Target, an acylphosphatase from Guillardia theta: MSKATAAGSHNNISSFSFEVFGKVQGVFFRKYTQKKALELHLTGWVANTERGTVVGEAEGSPSKLRIMEEWLRTTGSPKSKIEKLEVKDRKQLNEHQHKSFDVRH

Starting design, an 81-residue minibinder: SLEATLRELVKIAVKRLPKDMIEFVIEALSEPVDEEDFLNFIRNNVGPEVAERFKEALRGASKDEFDEAMKSTRRFFIELR

The two are predicted to dock like this:
Amino acid sequence: MSKATAAGSHNNISSFSFEVFGKVQGVFFRKYTQKKALELHLTGWVANTERGTVVGEAEGSPSKLRIMEEWLRTTGSPKSKIEKLEVKDRKQLNEHQHKSFDVRH
Amino acid sequence: SLEATLRELVKIAVKRLPKDMIEFVIEALSEPVDEEDFLNFIRNNVGPEVAERFKEALRGASKDEFDEAMKSTRRFFIELR
């Protein structure tokens, strides 16, 4: 398995998209997701869906993304109940695509 | 008045929420919150009709007015828990 070697502004930037299922709306999930992402120096966004899930995208260092993924799988906001996390579109990037981590409506 | 309406709606919410959810919302409201998140909390945990009454009471509020209303709302949750 090769290591990424890059000529660019930010080597070893990764990203993924996610969807969180469970009791995740009505428990301030997006607020706590943003707080966690900012704590980990991740960028991206998070939004509610009309089917009652929470979706988003996170980008940053692979090690911080692993922490974020585990938080999304096991923890979430204090009163959330996470039934399932789906992660997709895992990729490496040459540079950040987002400048902040935003709550989207 | 807005304050009186908010207090009455919180009184209804306190009667319908488990104690741990009352403590949770008190903590969540200790910082500014997004209106959609607050209304979703009420809708999902108290009732959609109560959420609509909150929404109507806050219709047209600026961000600053909404933030002040949430401080009042938090105060009423604390008072009435």

The site on the target centered on a loop running from Gln25 to Phe28 and the helix that followed it, bearing Arg30, Lys31, Tyr32 and Lys35. Pro78, Lys79 and His105 lay in neighboring loops. The binder met this partly hydrophobic, lysine-rich surface with its second and third helices and the loop between them. Every structure and outcome described here came from prediction, and none was measured in a laboratory.

Each design carried one replacement and was compared with the working design, the best obtained up to that point.

## Glutamate at position 37

With glutamate in place of Asp37, in the binder's third helix, predicted binding was unchanged. Aspartate had rested against the target's Phe28 and formed a salt bridge with Arg30. The longer glutamate kept these interactions, extended its packing to Arg30 and Lys31, and hydrogen-bonded to the target backbone from Phe29 to Lys31. Meanwhile the binder's Asp34 lost its own salt bridge to Arg30, which may have offset the gain. Asp37 was retained.

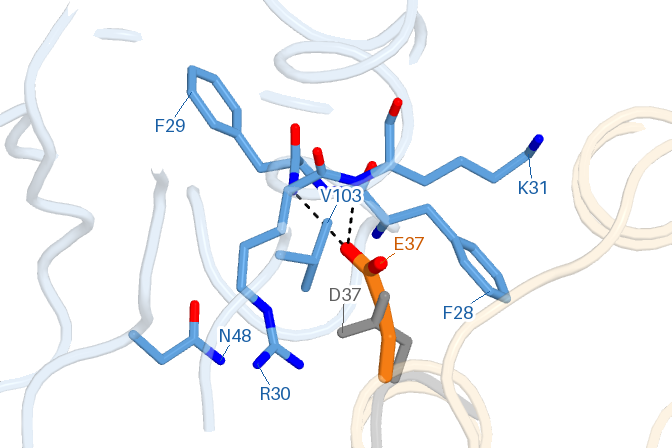
Glutamate (orange) in place of Asp37 (gray), with target residues in blue, including Phe28, Phe29, Arg30 and Lys31. These views use one predicted model apiece and draw its polar contacts as dashes; only those that persist from model to model count as bonds in the text.

## Glutamate at position 21

Glutamate in place of Met21, in the second helix, was disfavored by the calculation. Both side chains lay against the target's Lys79, but glutamate formed no salt bridge with it. Elsewhere, the binder's Asp34 lost its hydrogen bond to the target's His105, and the binder's Asn44 traded contact with Gly26 for a hydrogen bond to the backbone of Gln25. Much of a lysine side chain is hydrocarbon, which probably suited methionine better than an unpaired carboxylate.

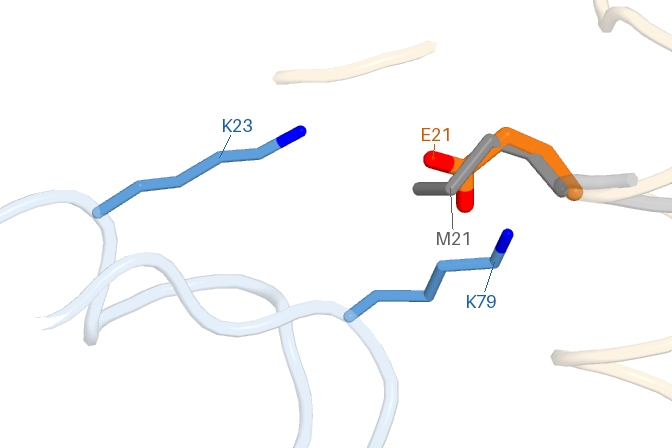
Glutamate in place of Met21, near the target's Lys23 and Lys79.

## Tyrosine at position 55

Tyrosine in place of Lys55, in the fourth helix, came out ahead in the prediction. Neither residue made steady contact with the target, so the contacts did not explain the gain. An indirect effect on the binder's fold or overall charge was possible. Tyr55 entered the working design.

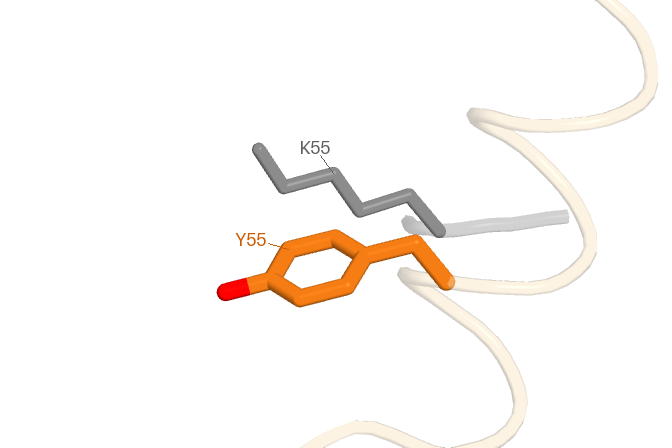
Tyrosine in place of Lys55, with no target residue near enough to draw.

## Glutamine at position 24

Predicted affinity fell sharply with glutamine in place of Phe24, in the second helix. In the working design, the phenyl ring nestled among the target's Val27, Phe28, Pro78 and Lys79. With glutamine, the calculation could not place the binder reliably. A flexible, polar amide was presumably a poor substitute for a ring in such nonpolar surroundings, and Phe24 stayed.

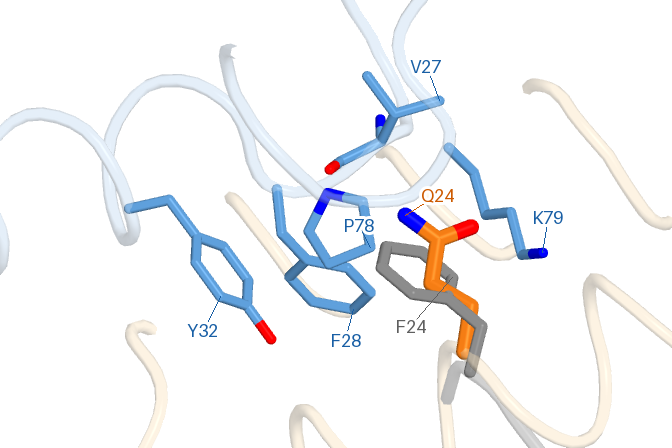
Glutamine in place of Phe24, with the target's Val27, Phe28, Tyr32, Pro78 and Lys79.

## Arginine at position 45

The design with arginine in place of Asn45, in the third helix, came out behind in the prediction. Asparagine had hydrogen-bonded to the backbone of the target's Gly26, and arginine did the same, leaving no lost contact to account for the decline. The cost may have come from restraining a longer side chain, or from bringing positive charge toward an already basic site.

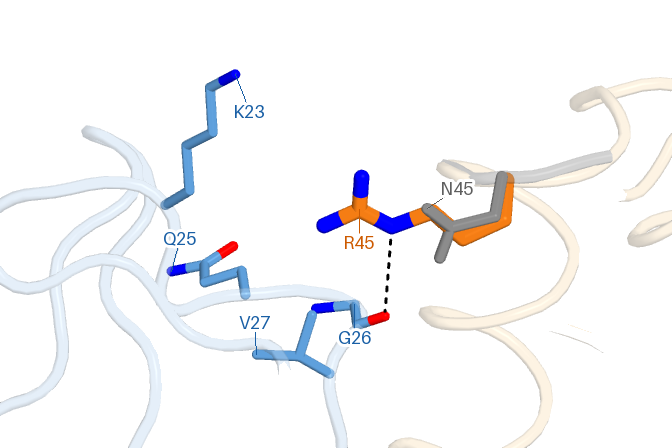
Arginine in place of Asn45, beside the target's Lys23, Gln25, Gly26 and Val27.

## Tyrosine at position 37

Tyrosine in place of Asp37 was predicted to be severely damaging. Aspartate had fitted against the target's Phe28 while pairing with Arg30, whereas the tyrosine design yielded no dependable bound structure. Since glutamate had been accepted here, the position appeared to need negative charge, a slim side chain, or both. The bulky, neutral ring offered neither.

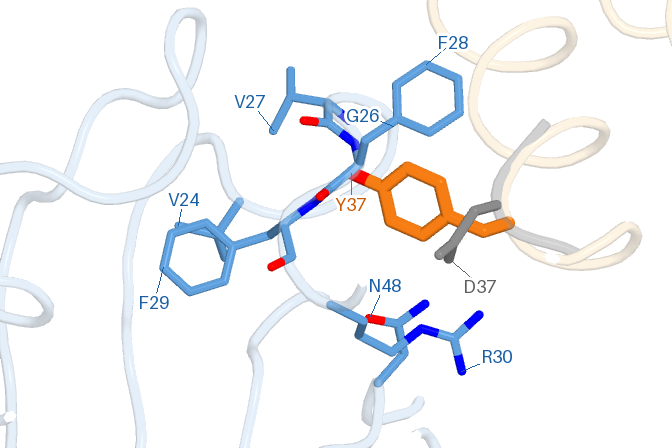
Tyrosine in place of Asp37, overlaid on the working design's pose, with target residues including Val27, Phe28, Phe29 and Arg30.

## Tryptophan at position 24

The calculation strongly disfavored tryptophan in place of Phe24. The snug arrangement against the target's Val27, Phe28, Pro78 and Lys79 gave way to a complex too uncertain to interpret. Aromatic character alone was evidently insufficient, and the larger indole may not have fitted. Together with the glutamine result, this suggested that both shape and hydrophobicity mattered here.

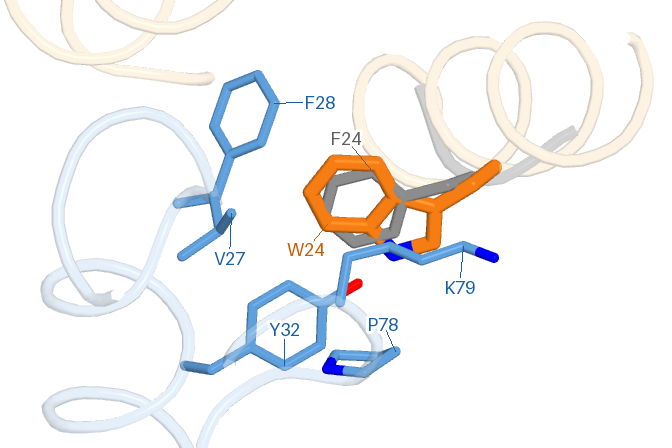
Tryptophan in place of Phe24, with the target's Val27, Phe28, Tyr32, Pro78 and Lys79.

## Arginine at position 36

Arginine in place of Glu36, in the third helix, reduced predicted binding. Glutamate had formed a salt bridge with the target's Arg30 and a hydrogen bond with His105, while arginine merely leaned on His105. The replacement also set a positive charge near Arg30, making repulsion a plausible cause. Glu36 was kept.

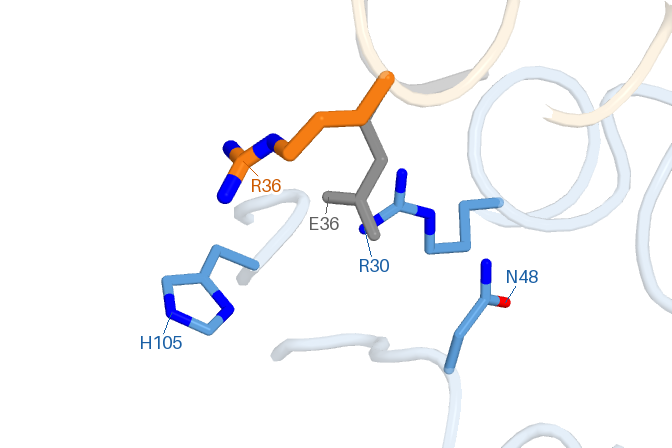
Arginine in place of Glu36, near the target's Arg30, Asn48 and His105.

## Isoleucine at position 31

With isoleucine in place of Glu31, in the loop between the second and third helices, the design came out far behind in the prediction. Glutamate had formed salt bridges with the target's Lys31 and Lys35, but isoleucine only touched Lys31. The backbone of the binder's Pro32 gained a hydrogen bond to that lysine, while the binder's Asp34 lost its hydrogen bond to His105 and Asn44 lost contact with Gly26. Removing the lysines' acidic partner seemed to unsettle the wider interface.

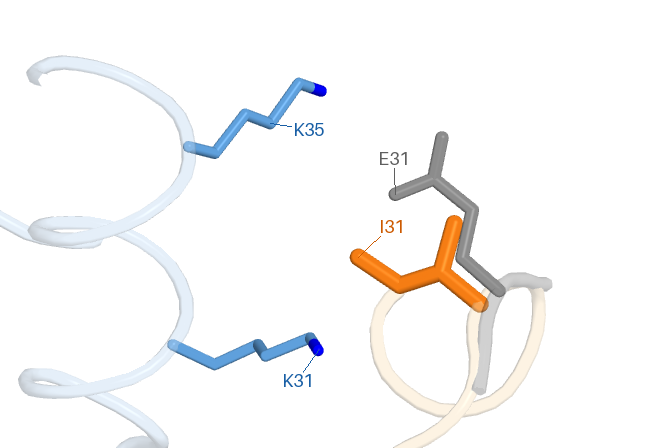
Isoleucine in place of Glu31, facing the target's Lys31 and Lys35.

## Asparagine at position 36

Asparagine in place of Glu36 was predicted to be tolerated, with no clear gain or loss. The shorter, neutral side chain only grazed the target's Arg30 and His105, giving up glutamate's salt bridge and hydrogen bond. Those interactions thus appeared dispensable, and the earlier penalty for arginine more likely arose from its positive charge. The working design kept Glu36.

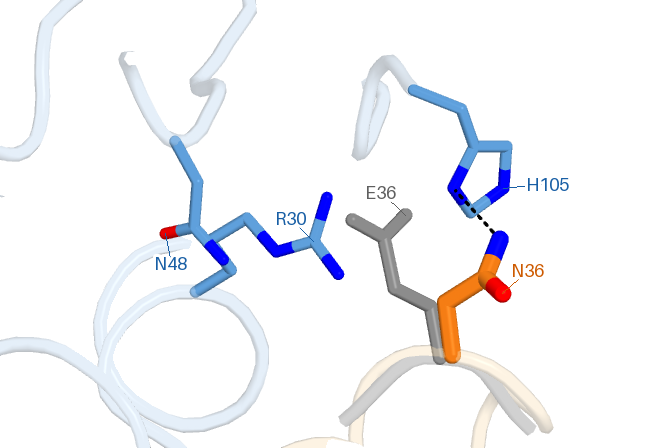
Asparagine in place of Glu36, near the target's Arg30, Asn48 and His105.

## Tryptophan at position 36

Predicted affinity held steady with tryptophan in place of Glu36. The indole lay against the target's His105, and glutamate's polar links to Arg30 and His105 disappeared. Acceptance of so large a residue suggested ample room and argued against bulk as the problem with arginine. The replacement was not adopted.

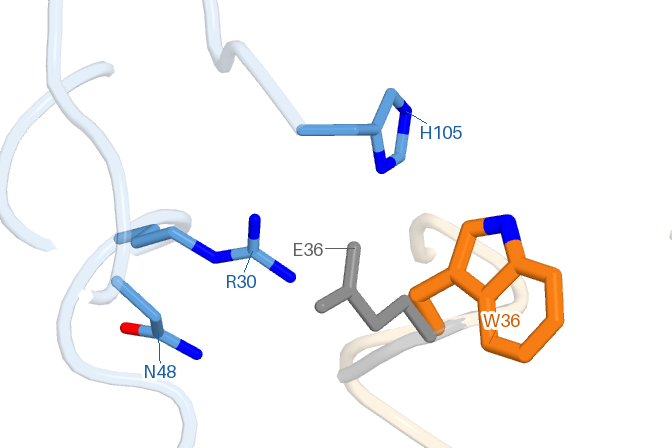
Tryptophan in place of Glu36, with the target's Arg30, Asn48 and His105.

## Tyrosine at position 36

Tyrosine in place of Glu36 came out about level in the prediction. Its ring packed against the target's Arg30 and His105, the residues that glutamate had engaged through charge and hydrogen bonding. Aromatic rings can associate well with arginine and histidine, but here the exchange brought no net benefit, and Glu36 remained.

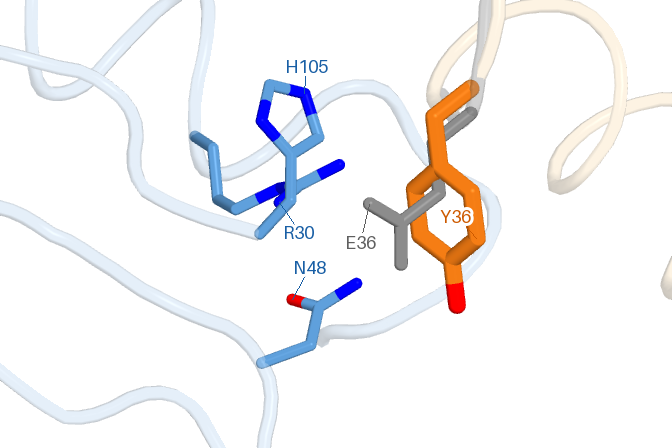
Tyrosine in place of Glu36, beside the target's Arg30, Asn48 and His105.

## Leucine at position 36

Leucine in place of Glu36 left predicted binding essentially unchanged and was not carried forward. It made a nonpolar contact with the target's His105, without glutamate's hydrogen bond or its salt bridge to Arg30. Acidic, polar, aromatic and aliphatic residues had now performed alike here, showing that a salt bridge in a model need not be important.

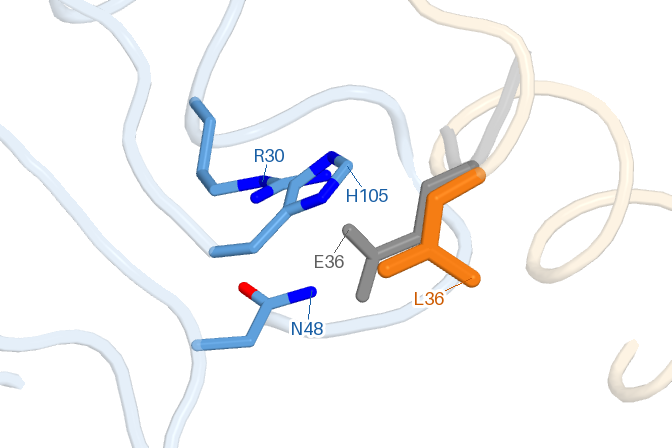
Leucine in place of Glu36, near the target's Arg30, Asn48 and His105.

## Leucine at position 41

Leucine in place of Phe41, in the third helix, greatly reduced predicted binding. It touched the target's Gly26 and Phe28, as phenylalanine had, although the binder's Asn44 lost contact with Gly26. So similar a set of contacts did little to explain the large decline. A broad, flat ring may have covered this loop, or supported the binder's own helices, better than a smaller branched chain.

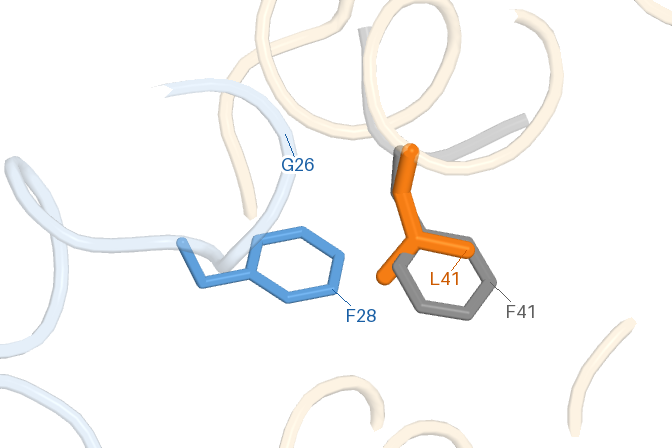
Leucine in place of Phe41, against the target's Gly26 and Phe28.

## Threonine at position 33

The calculation neither favored nor disfavored threonine in place of Val33, in the binder's connecting loop. Valine had packed against the target's Phe28 and Lys31. The similarly shaped threonine kept the Phe28 contact and hydrogen-bonded to Lys31, as did the backbone of the binder's Pro32. However, the binder's Glu31 lost its salt bridge to Lys31, and Asp34 lost its bridge to Arg30. Gains and losses apparently balanced, and Val33 stayed.

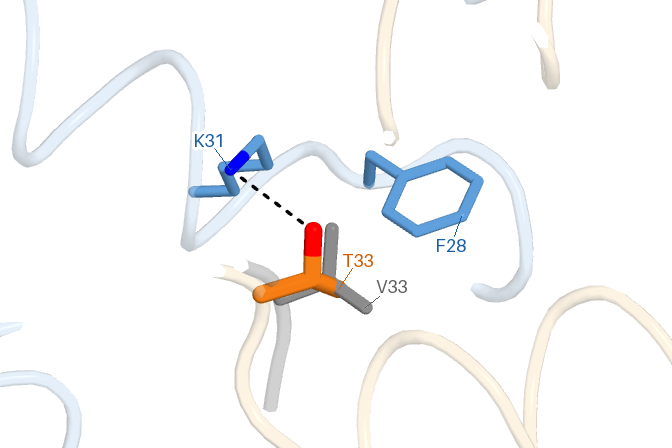
Threonine in place of Val33, with the target's Phe28 and Lys31.

## Tryptophan at position 31

Predicted affinity fell with tryptophan in place of Glu31. The indole spread across the target's Lys31, Tyr32 and Lys35, replacing the salt bridges to the lysines. The backbone of the binder's Pro32 again bonded to Lys31, but the binder's Val33 lost contact with that lysine, and its Asn44 and Asn45 let go of Gly26. Broader packing may explain why the penalty was milder than for isoleucine, yet neither residue matched the acid.

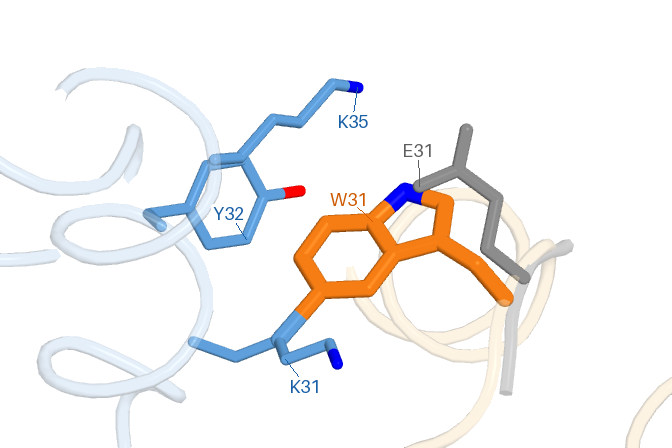
Tryptophan in place of Glu31, over the target's Lys31, Tyr32 and Lys35.

## Tryptophan at position 21

Tryptophan in place of Met21 was predicted to be highly advantageous. Methionine had touched only the target's Lys79, while tryptophan kept that contact and also reached Val27. The indole probably enlarged the hydrophobic cluster around the binder's Phe24, which shared both partners. This reading also fitted the poorer result with glutamate here. Trp21 joined Tyr55 in the working design.

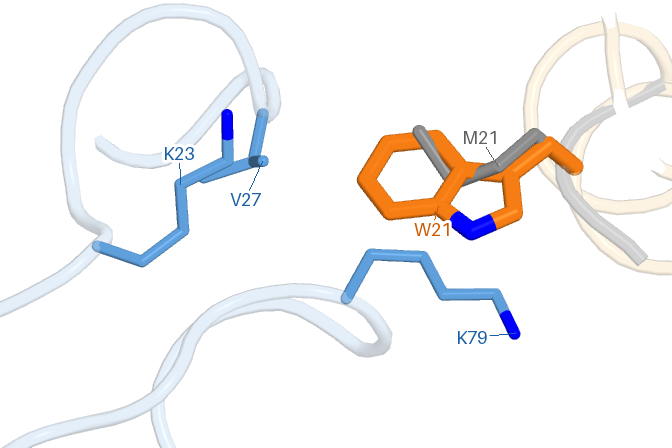
Tryptophan in place of Met21, with the target's Lys23, Val27 and Lys79.

## Phenylalanine at position 80

With phenylalanine in place of Leu80, in the fifth helix, predicted binding was about the same. Neither side chain had a lasting contact with the target, so exchanging one hydrophobic residue for another presumably left the interface alone. Leu80 was retained.

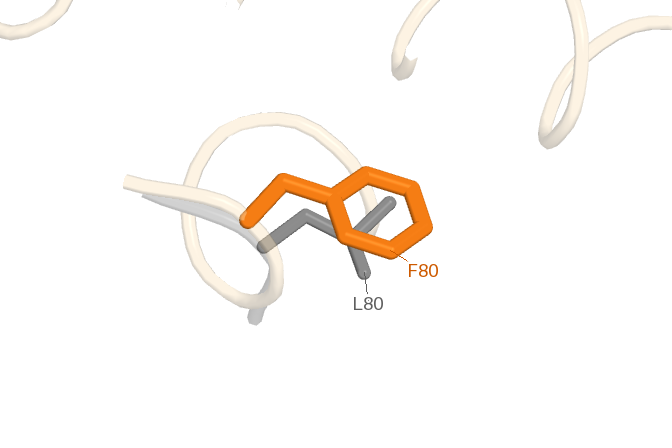
Phenylalanine in place of Leu80, with no target residue close enough to draw.

## The resulting binder

The best design overall carried tryptophan in place of Met21 and tyrosine in place of Lys55. It came out far ahead of the starting design in the prediction, and its interface was modelled with confidence.

Final sequence: SLEATLRELVKIAVKRLPKDWIEFVIEALSEPVDEEDFLNFIRNNVGPEVAERFYEALRGASKDEFDEAMKSTRRFFIELR

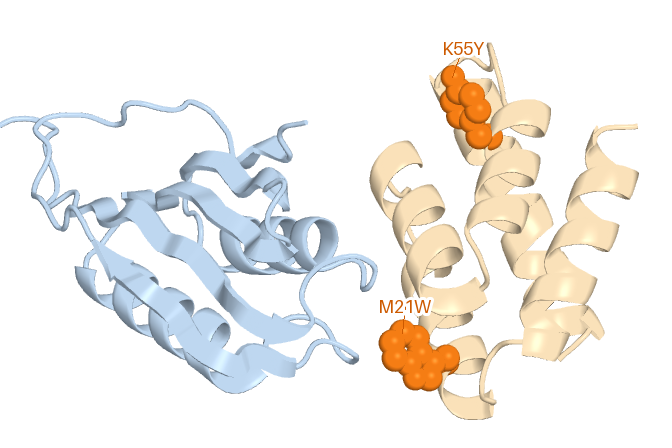
The final complex, with the target in pale blue, the binder in pale orange, and the binder's Trp21 and Tyr55 side chains as orange spheres.

## What the predictions favored for this target

The predictions favored aromatic coverage of the target's Val27, Phe28 and Pro78 and the side chain of Lys79. On the binder, this meant tryptophan at position 21 and phenylalanine at 24 and 41. Size had to suit each location, since tryptophan helped greatly at 21 but was severely damaging at 24, and leucine was a poor substitute at 41. The binder's Val25 and Ala28 also touched the target's Phe28, and its Asp20 paired with Lys79, but these positions were not varied.

Beside this hydrophobic center, the predictions favored acids facing the target's basic helix: glutamate at binder position 31 for Lys31 and Lys35, and aspartate or glutamate at 37 for Arg30. Position 36 accepted every neutral residue tried, and 33 accepted valine or threonine. Asparagine was preferred at 45, and tyrosine at 55 helped without touching the target.

The replacements to avoid, according to the calculation, were glutamate at 21, a polar or oversized residue at 24, a smaller aliphatic one at 41, hydrophobic substitutes for the acids at 31 and 37, and arginine at 36 or 45.